The site on this BrnT family toxin poses a problem of mixed chemistry. Arginines and lysines crowd its helices and loops, while the strands between them expose nonpolar side chains. A binder has to cover the greasy surface without stripping water from charges that it cannot pair. The binder here is a nanobody, and every structure and binding outcome below is a prediction from modelled complexes, not a measurement.

Target sequence: MEFEWDEAKSDWTRRERGFGFEEAALIFEGSVQTTLDDRRNYGEERLIAVGEVAGEVLVVVYTDRGSVRRIISARYANRKERMTWQLFAKH

Starting nanobody: QVQLQESGGGLVQAGGSLRLSCAASGSDFGLYDHGWYRQAPGKQRELVAAIRDDGDIDYANSVKGRFTISRDNAANTVYLQMNSLKPEDTAVYYCNVYLPSPLLRGEDYWGQGTQVTVSS

Here is the predicted structure of the unmutated complex.
């Protein structure tokens, strides 16, 4: 799986949230929960994944373009999401 | 739980301007997608403008160039600056916050709405 992203957005995320998209991409090496992001017409299908890297639960918005996954945005999971994630991880 | 309070609506002549504000409560303000929707009588609620947590902005085609969404994370407030108003913009305007998530079936909160009436 190859990844791509907007470097300015990754740099903004690193400054504001403490991690870049290179770290966010690592959630896809483990188990993820996904859904379609269909609140708006984006011109292509956007997906939302929740996964874990280095003990942190992240939420990543992405789209697939052939064999390349484009990371659009990434954030830490909030407390409710982390609690729900822990229930999934134990099953 | 997020609570939303809209303000700034009212009656204005065509060609005029209004600024809507949406004050939000809650600790996760910077994580939400924020939006303004509107609903005219007998019509479905439609998106007007949205701003994602990372700053990406989307506008309905009918308002591009006339409306501007902005966000002040320190004040927990989202704004909609509405310029060059037309009678077709008459509607109840709703503030929305949304947290897209596979785990929580999407957290989705709405304000009570503020009326905007544009007279010709």
């Amino acid at each position: 799986m190859e990844f791509e992203w907007d470097e300015a957005k990754s740099d903004w995320t690193r400054r504001e949230r403490g991690f870049g998209f290179e770290e966010a991409a690592l959630i896809f090496e483990g188990s993820v929960q996904t859904t379609l992001d269909d609140r708006r017409n984006y011109g292509e299908e956007r997906l939302i994944a929740v996964g874990e890297v280095a003990g942190e639960v992240l939420v990543v918005v992405y789209t697939d373009r052939g064999s390349v996954r484009r990371i659009i945005s990434a954030r830490y999971a909030n407390r409710k999401e982390r609690m729900t994630w822990q229930l999934f991880a134990k099953h | 739980q997020v609570q939303l309070q809209e303000s700034g609506g009212g009656l204005v002549q065509a060609g005029g301007s209004l600024r809507l504000s949406c004050a939000a409560s809650g600790s996760d303000f910077g994580l939400y997608d924020h939006g303004w929707y509107r609903q005219a009588p007998g019509k479905q609620r439609e998106l007007v403008a949205a701003i994602r947590d990372d700053g990406d902005i989307d506008y309905a085609n009918s308002v591009k160039g006339r409306f501007t969404i902005s966000r002040d994370n320190a004040a927990n407030t989202v704004y909609l600056q509405m310029n060059s108003l037309k009678p077709e913009d008459t509607a109840v305007y709703y503030c929305n916050v949304y947290l897209p998530s596979p785990l929580l079936r999407g957290e989705d909160y709405w304000g009570q709405g503020t009326q905007v009436t544009v007279s010709s």

Residues are numbered sequentially along each chain, not by an antibody scheme. Changes are always made in the binder, and each trial is compared with the current lead, which at first is the starting design.

## Trial 1: Positions 28, 58 and 104

The changes are Asp28Glu + Asp58Asn + Leu104Thr. Asp28 in CDR1 and Asp58 in CDR2 only graze the target's Asn78 and Arg40, respectively, while Leu104 in CDR3 rests against its Lys80 and Glu81.

The variant shows essentially unchanged predicted binding, and the current lead stays. Glu28 forms a salt bridge with the target's Arg17 and Asn58 meets its Tyr42, but Thr104 has no lasting contact. The gains and losses may cancel, or these positions may matter little.

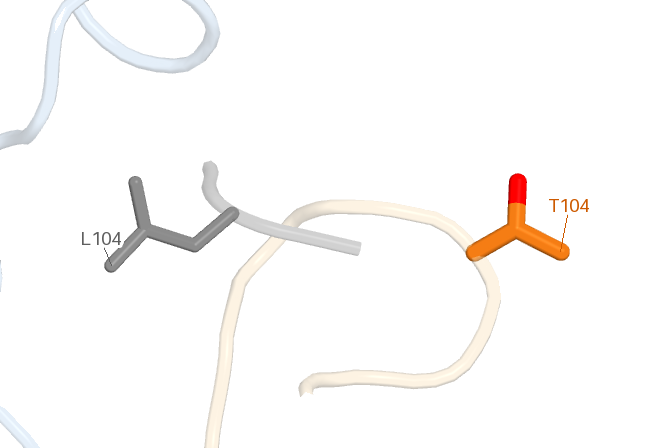
Leu104Thr, with the old binder laid onto the new pose and no target residue near enough to draw; close-ups show old side chains in gray, new ones in orange and target residues in blue. Throughout, dashed lines are the polar contacts of just the one model drawn; the text follows the consensus of the predictions, so the two can differ.

## Trial 2: Positions 28, 31 and 102

Next comes Asp28Thr + Leu31Phe + Pro102Arg. Besides Asp28's slight contact, this alters Leu31 in CDR1, which lies against the target's Arg75, and Pro102 in CDR3, which sits on its strand residues Gln33, Thr34, Thr35, Ile48 and Val50.

The combination hurts predicted binding severely and is dropped. No reliable complex emerges, so there are no new contacts to read. A long, charged arginine plausibly fits poorly in the proline's uncharged seat, though the other changes may contribute.

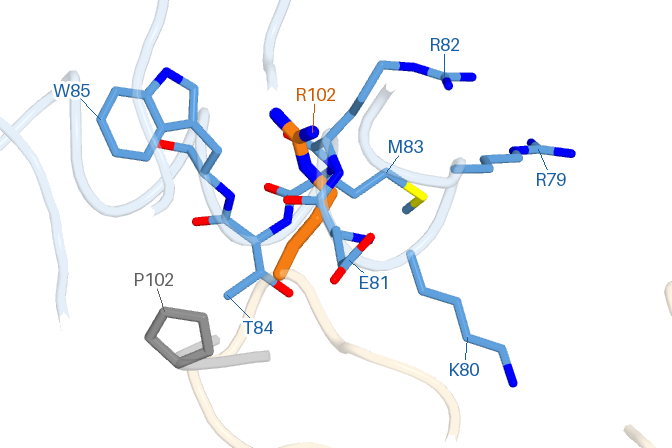
Pro102Arg, with the variant laid onto the earlier design's pose, shown with target residues Arg79 through Trp85.

## Trial 3: Positions 103 and 104

Leu103Glu + Leu104Ile alters neighbouring CDR3 leucines. Leu103 nestles among the target's Gln33, Val50, Glu81, Thr84, Trp85 and Phe88, and Leu104 touches its Lys80 and Glu81.

The binding outlook is likely negative, so the current lead stays. Glu103 hydrogen-bonds to the target's Thr84 but leaves Val50 and the aromatic rings, while Ile104 only brushes Lys80. A carboxylate probably suits this partly nonpolar pocket badly, especially beside the target's own Glu81.

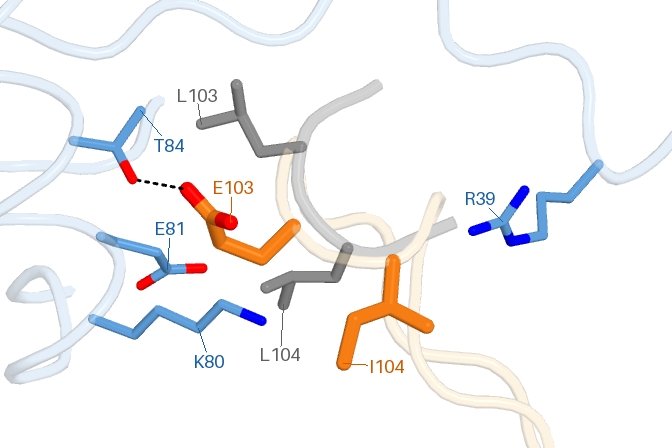
Leu103Glu + Leu104Ile, with the old binder laid onto the new pose, near target Arg39, Lys80, Glu81 and Thr84.

## Trial 4: Positions 28 and 101

In Asp28Glu + Ser101Gly, the peripheral Asp28 changes along with CDR3's Ser101, which touches and hydrogen-bonds to the target's Glu81.

With these changes, predicted affinity falls steeply, and the variant, which has no dependable pose, is discarded. Since Asp28Glu was tolerated in trial 1, suspicion falls on Ser101Gly. Glycine removes the hydroxyl and may also loosen the loop.

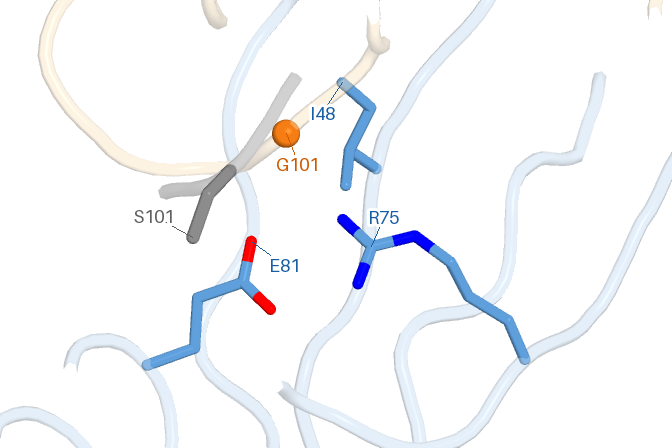
Ser101Gly, shown with target Ile48, Arg75 and Glu81.

## Trial 5: Positions 53 and 100

This trial makes Asp53Phe + Pro100Val. Asp53 in CDR2 has a salt bridge with the target's Arg17. Pro100 in CDR3 touches its Ile48 and makes a backbone hydrogen bond to Arg75.

The variant shows better predicted binding and becomes the current lead. Phe53 lies across the target's Val61, Ser73, Ala74 and Arg75, and its backbone hydrogen-bonds to Arg17. Val100 keeps the proline's contacts. Covering strand surface with a ring may be worth more than an exposed salt bridge, although neither change is tested alone.

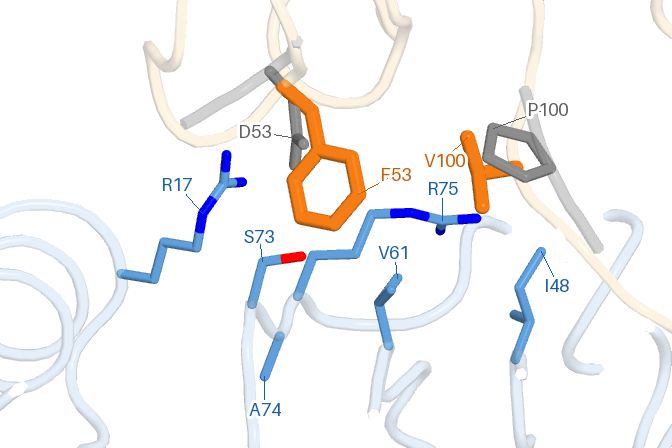
Asp53Phe + Pro100Val, with target Arg17, Ile48, Val61, Ser73, Ala74 and Arg75.

## Trial 6: Positions 54 and 100

The pair is Asp54Ser + Val100Gly. Asp54 in CDR2 forms a salt bridge with the target's Lys9 and touches its Ser73, while Val100 covers its Ile48.

Together they hurt modelled binding and are not kept. Ser54 loses the salt bridge and merely skims the target's Trp12 and Ser73. Gly100 retains the backbone bond to Arg75 but has no side chain to offer Ile48. Either loss could explain the decline.

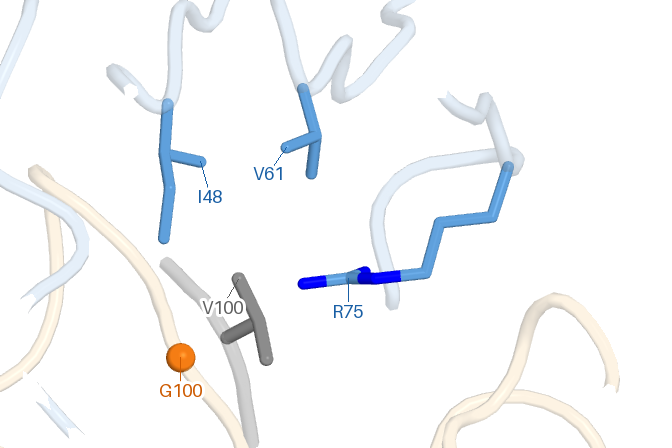
Val100Gly, with target Ile48, Val61 and Arg75.

## Trial 7: Positions 53 and 96

Phe53Tyr + Asn96Leu adds a hydroxyl to the ring over the target's strands and replaces CDR3's Asn96, which hydrogen-bonds to the target's Arg39.

The outlook for binding is likely negative, and the current lead holds. Tyr53 gains hydrogen bonds to the target's Ser73 and the Ala74 backbone, but loses Val61 and the Arg17 bond. Leu96 hardly reaches Arg39. The hydroxyl may shift the ring off its nonpolar seat, though the leucine could share the blame.

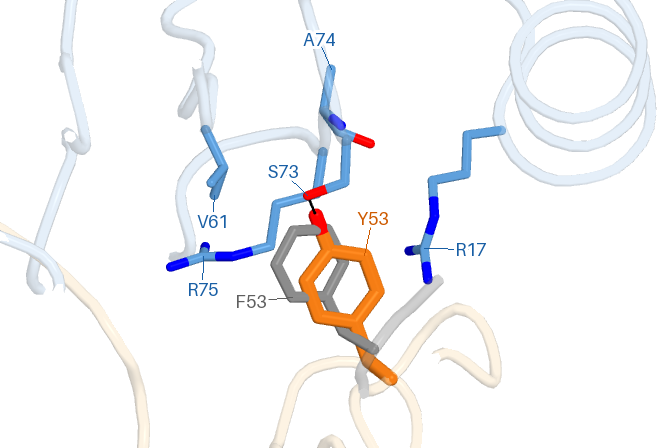
Phe53Tyr, with target Arg17, Val61, Ser73, Ala74 and Arg75.

## Trial 8: Positions 56, 100 and 102

Here the changes are Asp56Tyr + Val100Ile + Pro102Leu. Asp56 in CDR2 pairs with the target's Lys9. Val100 and Pro102 both touch its Ile48, with the proline also covering Gln33 through Thr35, Ala49 and Val50.

With this set, computed affinity drops sharply, and the variant is rejected. No trustworthy pose shows which change is responsible. Both replacements of Pro102 have now accompanied a large loss, which hints that its compact, rigid ring matters.

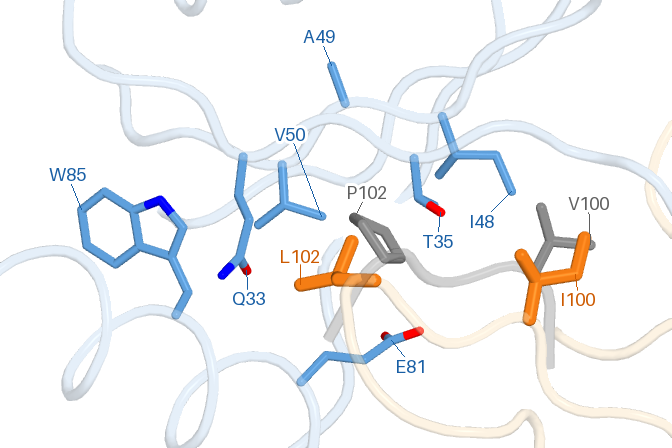
Pro102Leu and Val100Ile, with target Gln33, Thr35, Ile48, Ala49, Val50, Glu81 and Trp85.

## Trial 9: Positions 99 and 103

Leu99Phe + Leu103Ala enlarges one CDR3 leucine and shrinks another. Leu99 lies against the target's Arg75 and Glu81, and Leu103 occupies the pocket between its Val50 and Thr84.

The variant shows much poorer predicted binding and is set aside. Despite its size, Phe99 only grazes the target's Arg75 and Asn78. Ala103 retains just Glu81 and Thr84. A poorly fitting ring and a side chain too short to reach Val50 are both plausible causes.

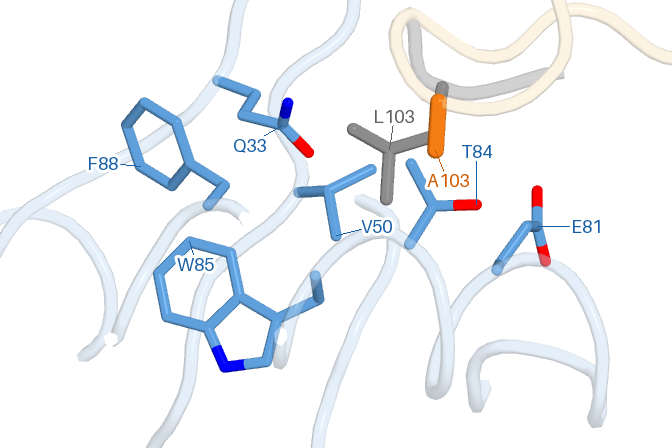
Leu103Ala, with target Gln33, Val50, Glu81, Thr84, Trp85 and Phe88.

## Trial 10: Positions 98 and 108

Tyr98Ile + Asp108Ser changes two CDR3 partners of the target's Arg39. Tyr98 leans on it, and Asp108 forms a salt bridge with it.

The pair neither helps nor hurts predicted binding appreciably, so the current lead remains. Neither new residue holds a contact, but Arg39 now pairs with the binder's Asp33 and touches its Val100. This flexible arginine seems able to switch partners at little cost.

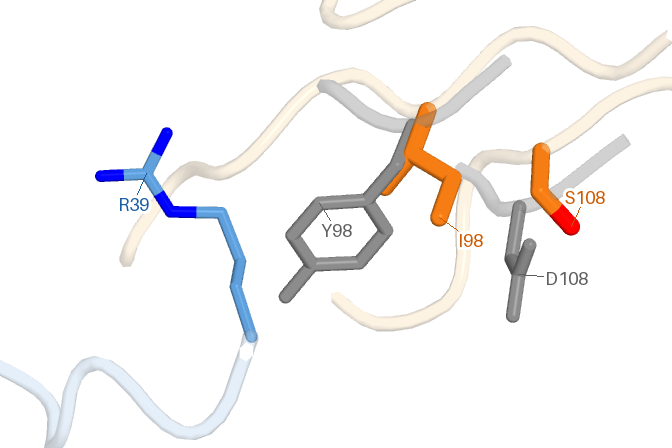
Tyr98Ile + Asp108Ser, with target Arg39.

## Trial 11: Positions 28 and 52

The changes are Asp28Gln + Arg52Phe. In the current lead, Asp28 hydrogen-bonds to the target's Asn78. Arg52 in CDR2 has a salt bridge with its Asp37 and a hydrogen bond to Tyr42, but sits near the like charges of Arg40 and Arg46.

The binding outlook is likely neutral, and nothing is carried forward. Gln28 touches the target's Asn78 and bonds to the Arg79 backbone, while Phe52 rests on Arg40. Relief from repulsion may offset the lost polar bonds.

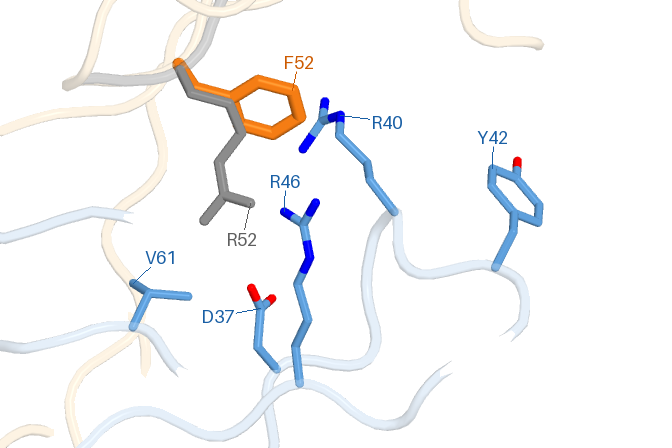
Arg52Phe, with target Asp37, Arg40, Tyr42, Arg46 and Val61.

## Trial 12: Positions 54 and 99

Asp54Asn + Leu99Ile roughly preserves size at both positions. Asp54 pairs with the target's Lys9, and Leu99 touches its Arg75 and Glu81.

Where these changes are made, predicted affinity falls a long way, and they are discarded. Asn54 keeps the target's Ser73 but loses Lys9, and Ile99 only skims Arg75 and Asn78. Read alongside trials 6 and 9, this suggests that charge matters at 54 and shape at 99, though neither is isolated.

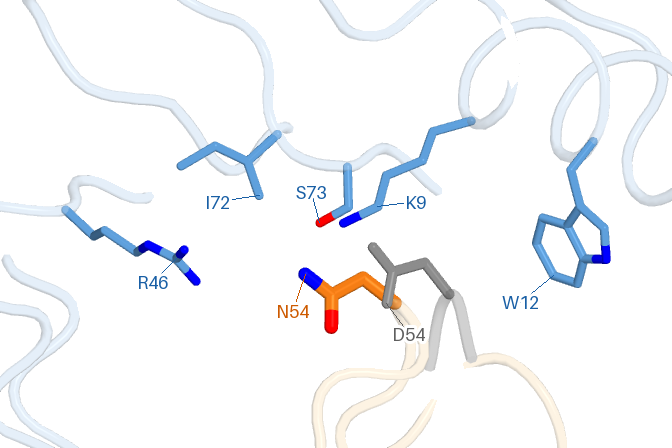
Asp54Asn, with target Lys9, Trp12, Arg46, Ile72 and Ser73.

## Trial 13: Positions 52, 55 and 104

This trial combines Arg52Tyr + Gly55Asn + Leu104Asn. Arg52 has its mix of attraction and repulsion around the target's Asp37 and Arg40, Gly55 in CDR2 has no regular partner, and Leu104 touches the target's Lys80 and Glu81.

The variant shows better modelled binding and becomes the current lead. Tyr52 lies against the target's Arg40, Asn55 reaches its Trp12, and Asn104 makes only light contact. The binder's Asp33 and Asp56 gain salt bridges to the target's Arg39 and Arg40, respectively, while binder Glu107 and Asp108 lose theirs. Removing a positive charge may help, but Phe52 did that without a gain, so the Trp12 contact or the combination may be what counts.

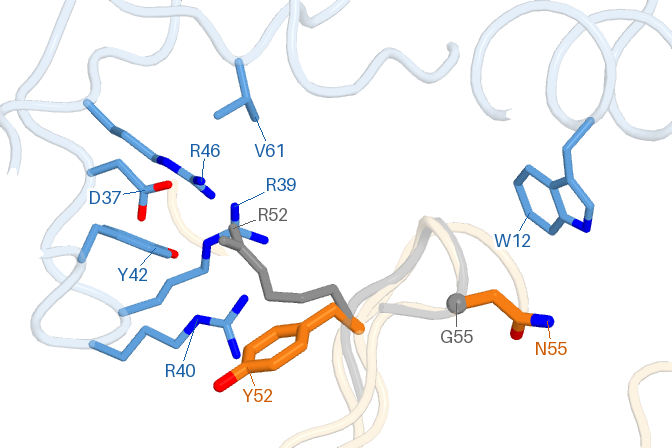
Arg52Tyr and Gly55Asn, with target Trp12, Asp37, Arg39, Arg40, Tyr42, Arg46 and Val61.

## Trial 14: Positions 32 and 53

In Tyr32His + Phe53Thr, CDR1's Tyr32 has only a glancing contact with the target's Asn78, whereas Phe53 covers its Val61 and Ser73 through Arg75.

The changes hurt predicted binding badly and are dropped. No convincing complex is found. Threonine is probably too small to replace the ring, although an effect of His32 cannot be excluded.

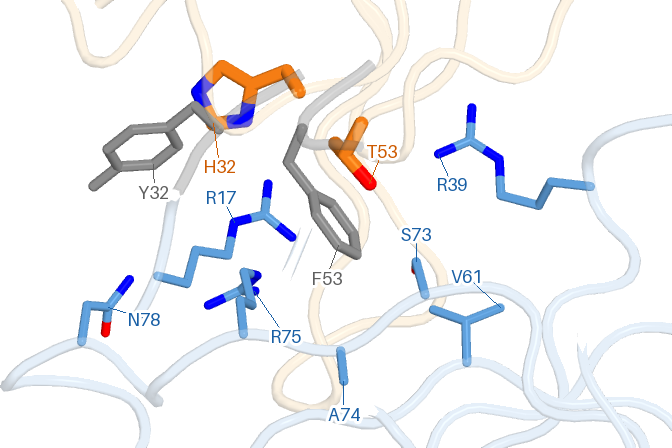
Phe53Thr and Tyr32His, with target Arg17, Arg39, Val61, Ser73, Ala74, Arg75 and Asn78.

## Trial 15: Positions 98 and 103

The pair is Tyr98Arg + Leu103Thr. Tyr98 touches the target's Arg39, and Leu103 still fills the pocket lined by its Val50, Thr84, Trp85 and Phe88.

The binding outlook is likely positive, and this becomes the current lead. Arg98 has no persistent partner. Thr103 keeps the target's Val50 and Thr84 and adds a backbone hydrogen bond with the latter, but gives up the aromatic rings. A small branched residue may seat the loop well, yet the contacts do not fully explain the gain, and either change could be responsible.

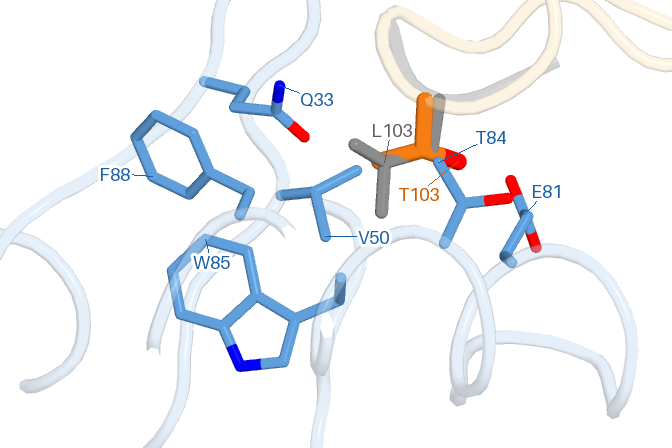
Leu103Thr, with target Gln33, Val50, Glu81, Thr84, Trp85 and Phe88.

## Trial 16: Positions 31, 55 and 103

The changes are Leu31Ala + Asn55Ala + Thr103Tyr. Leu31 touches the target's Arg75 and Asn78, Asn55 its Trp12, and Thr103 its Val50 and Thr84.

With these in place, computed affinity falls markedly, and the current lead stays. Tyr103 contacts the whole pocket and hydrogen-bonds to the target's Gln33. Ala55 keeps Trp12, but Ala31 loses Asn78. Elsewhere, the binder's Leu99 comes away from the target's Arg75 and Glu81, and binder Asp56 loses its salt bridge. The bulky ring may displace the loop, though the alanines could also be costly.

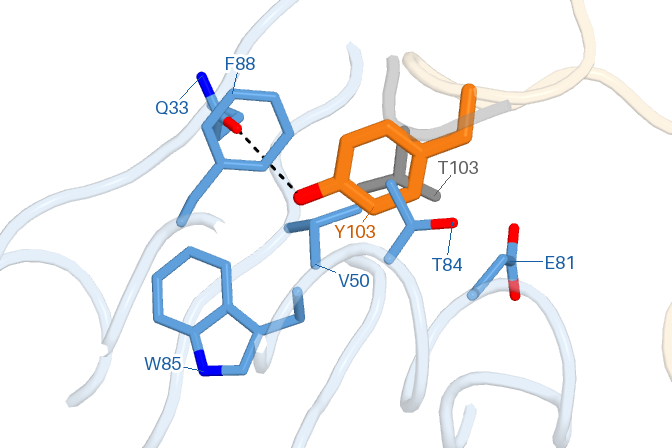
Thr103Tyr, with target Gln33, Val50, Glu81, Thr84, Trp85 and Phe88.

## What this target wants

The best design is that of trial 15, carrying Arg52Tyr + Asp53Phe + Gly55Asn + Tyr98Arg + Pro100Val + Leu103Thr + Leu104Asn. It is predicted to bind far better than the start, with a confidently modelled interface.

Final nanobody: QVQLQESGGGLVQAGGSLRLSCAASGSDFGLYDHGWYRQAPGKQRELVAAIYFDNDIDYANSVKGRFTISRDNAANTVYLQMNSLKPEDTAVYYCNVRLVSPTNRGEDYWGQGTQVTVSS

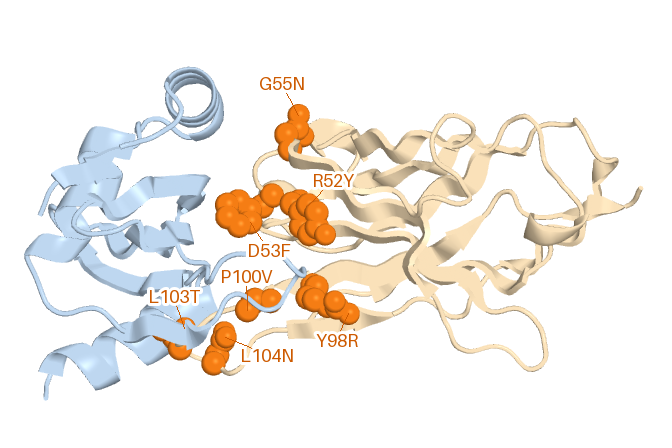
The whole final complex, with the target in pale blue, the binder in pale orange and the side chains that differ from the start as orange spheres.

The predictions favor a closely fitted CDR3 from 99 to 103, though changes tested in groups leave each assignment an inference. They favor leucine at 99 against the target's Arg75, valine at 100 over its Ile48, serine at 101 bonding to its Glu81, and proline at 102 on its strands. At 103, a modest uncharged side chain reaching the target's Val50 and Thr84 fares best.

In CDR2, they favor phenylalanine at 53 over the target's Val61 and aspartate at 54 for its Lys9. The best design also sets Tyr52 against the target's Arg40 and Asn55 against its Trp12, with binder Asp33, Asp56 and Asp58 pairing with the target's Arg39 or Arg40. Binder positions 28, 98, 104 and 108 look more forgiving.

The predictions argue against glycine at 100 or 101, replacing Leu99 or Pro102, shrinking Phe53, neutralizing Asp54, and putting an acid, an alanine or a large ring at 103. On this surface, extra contacts seem to help only when the neighbouring ones survive.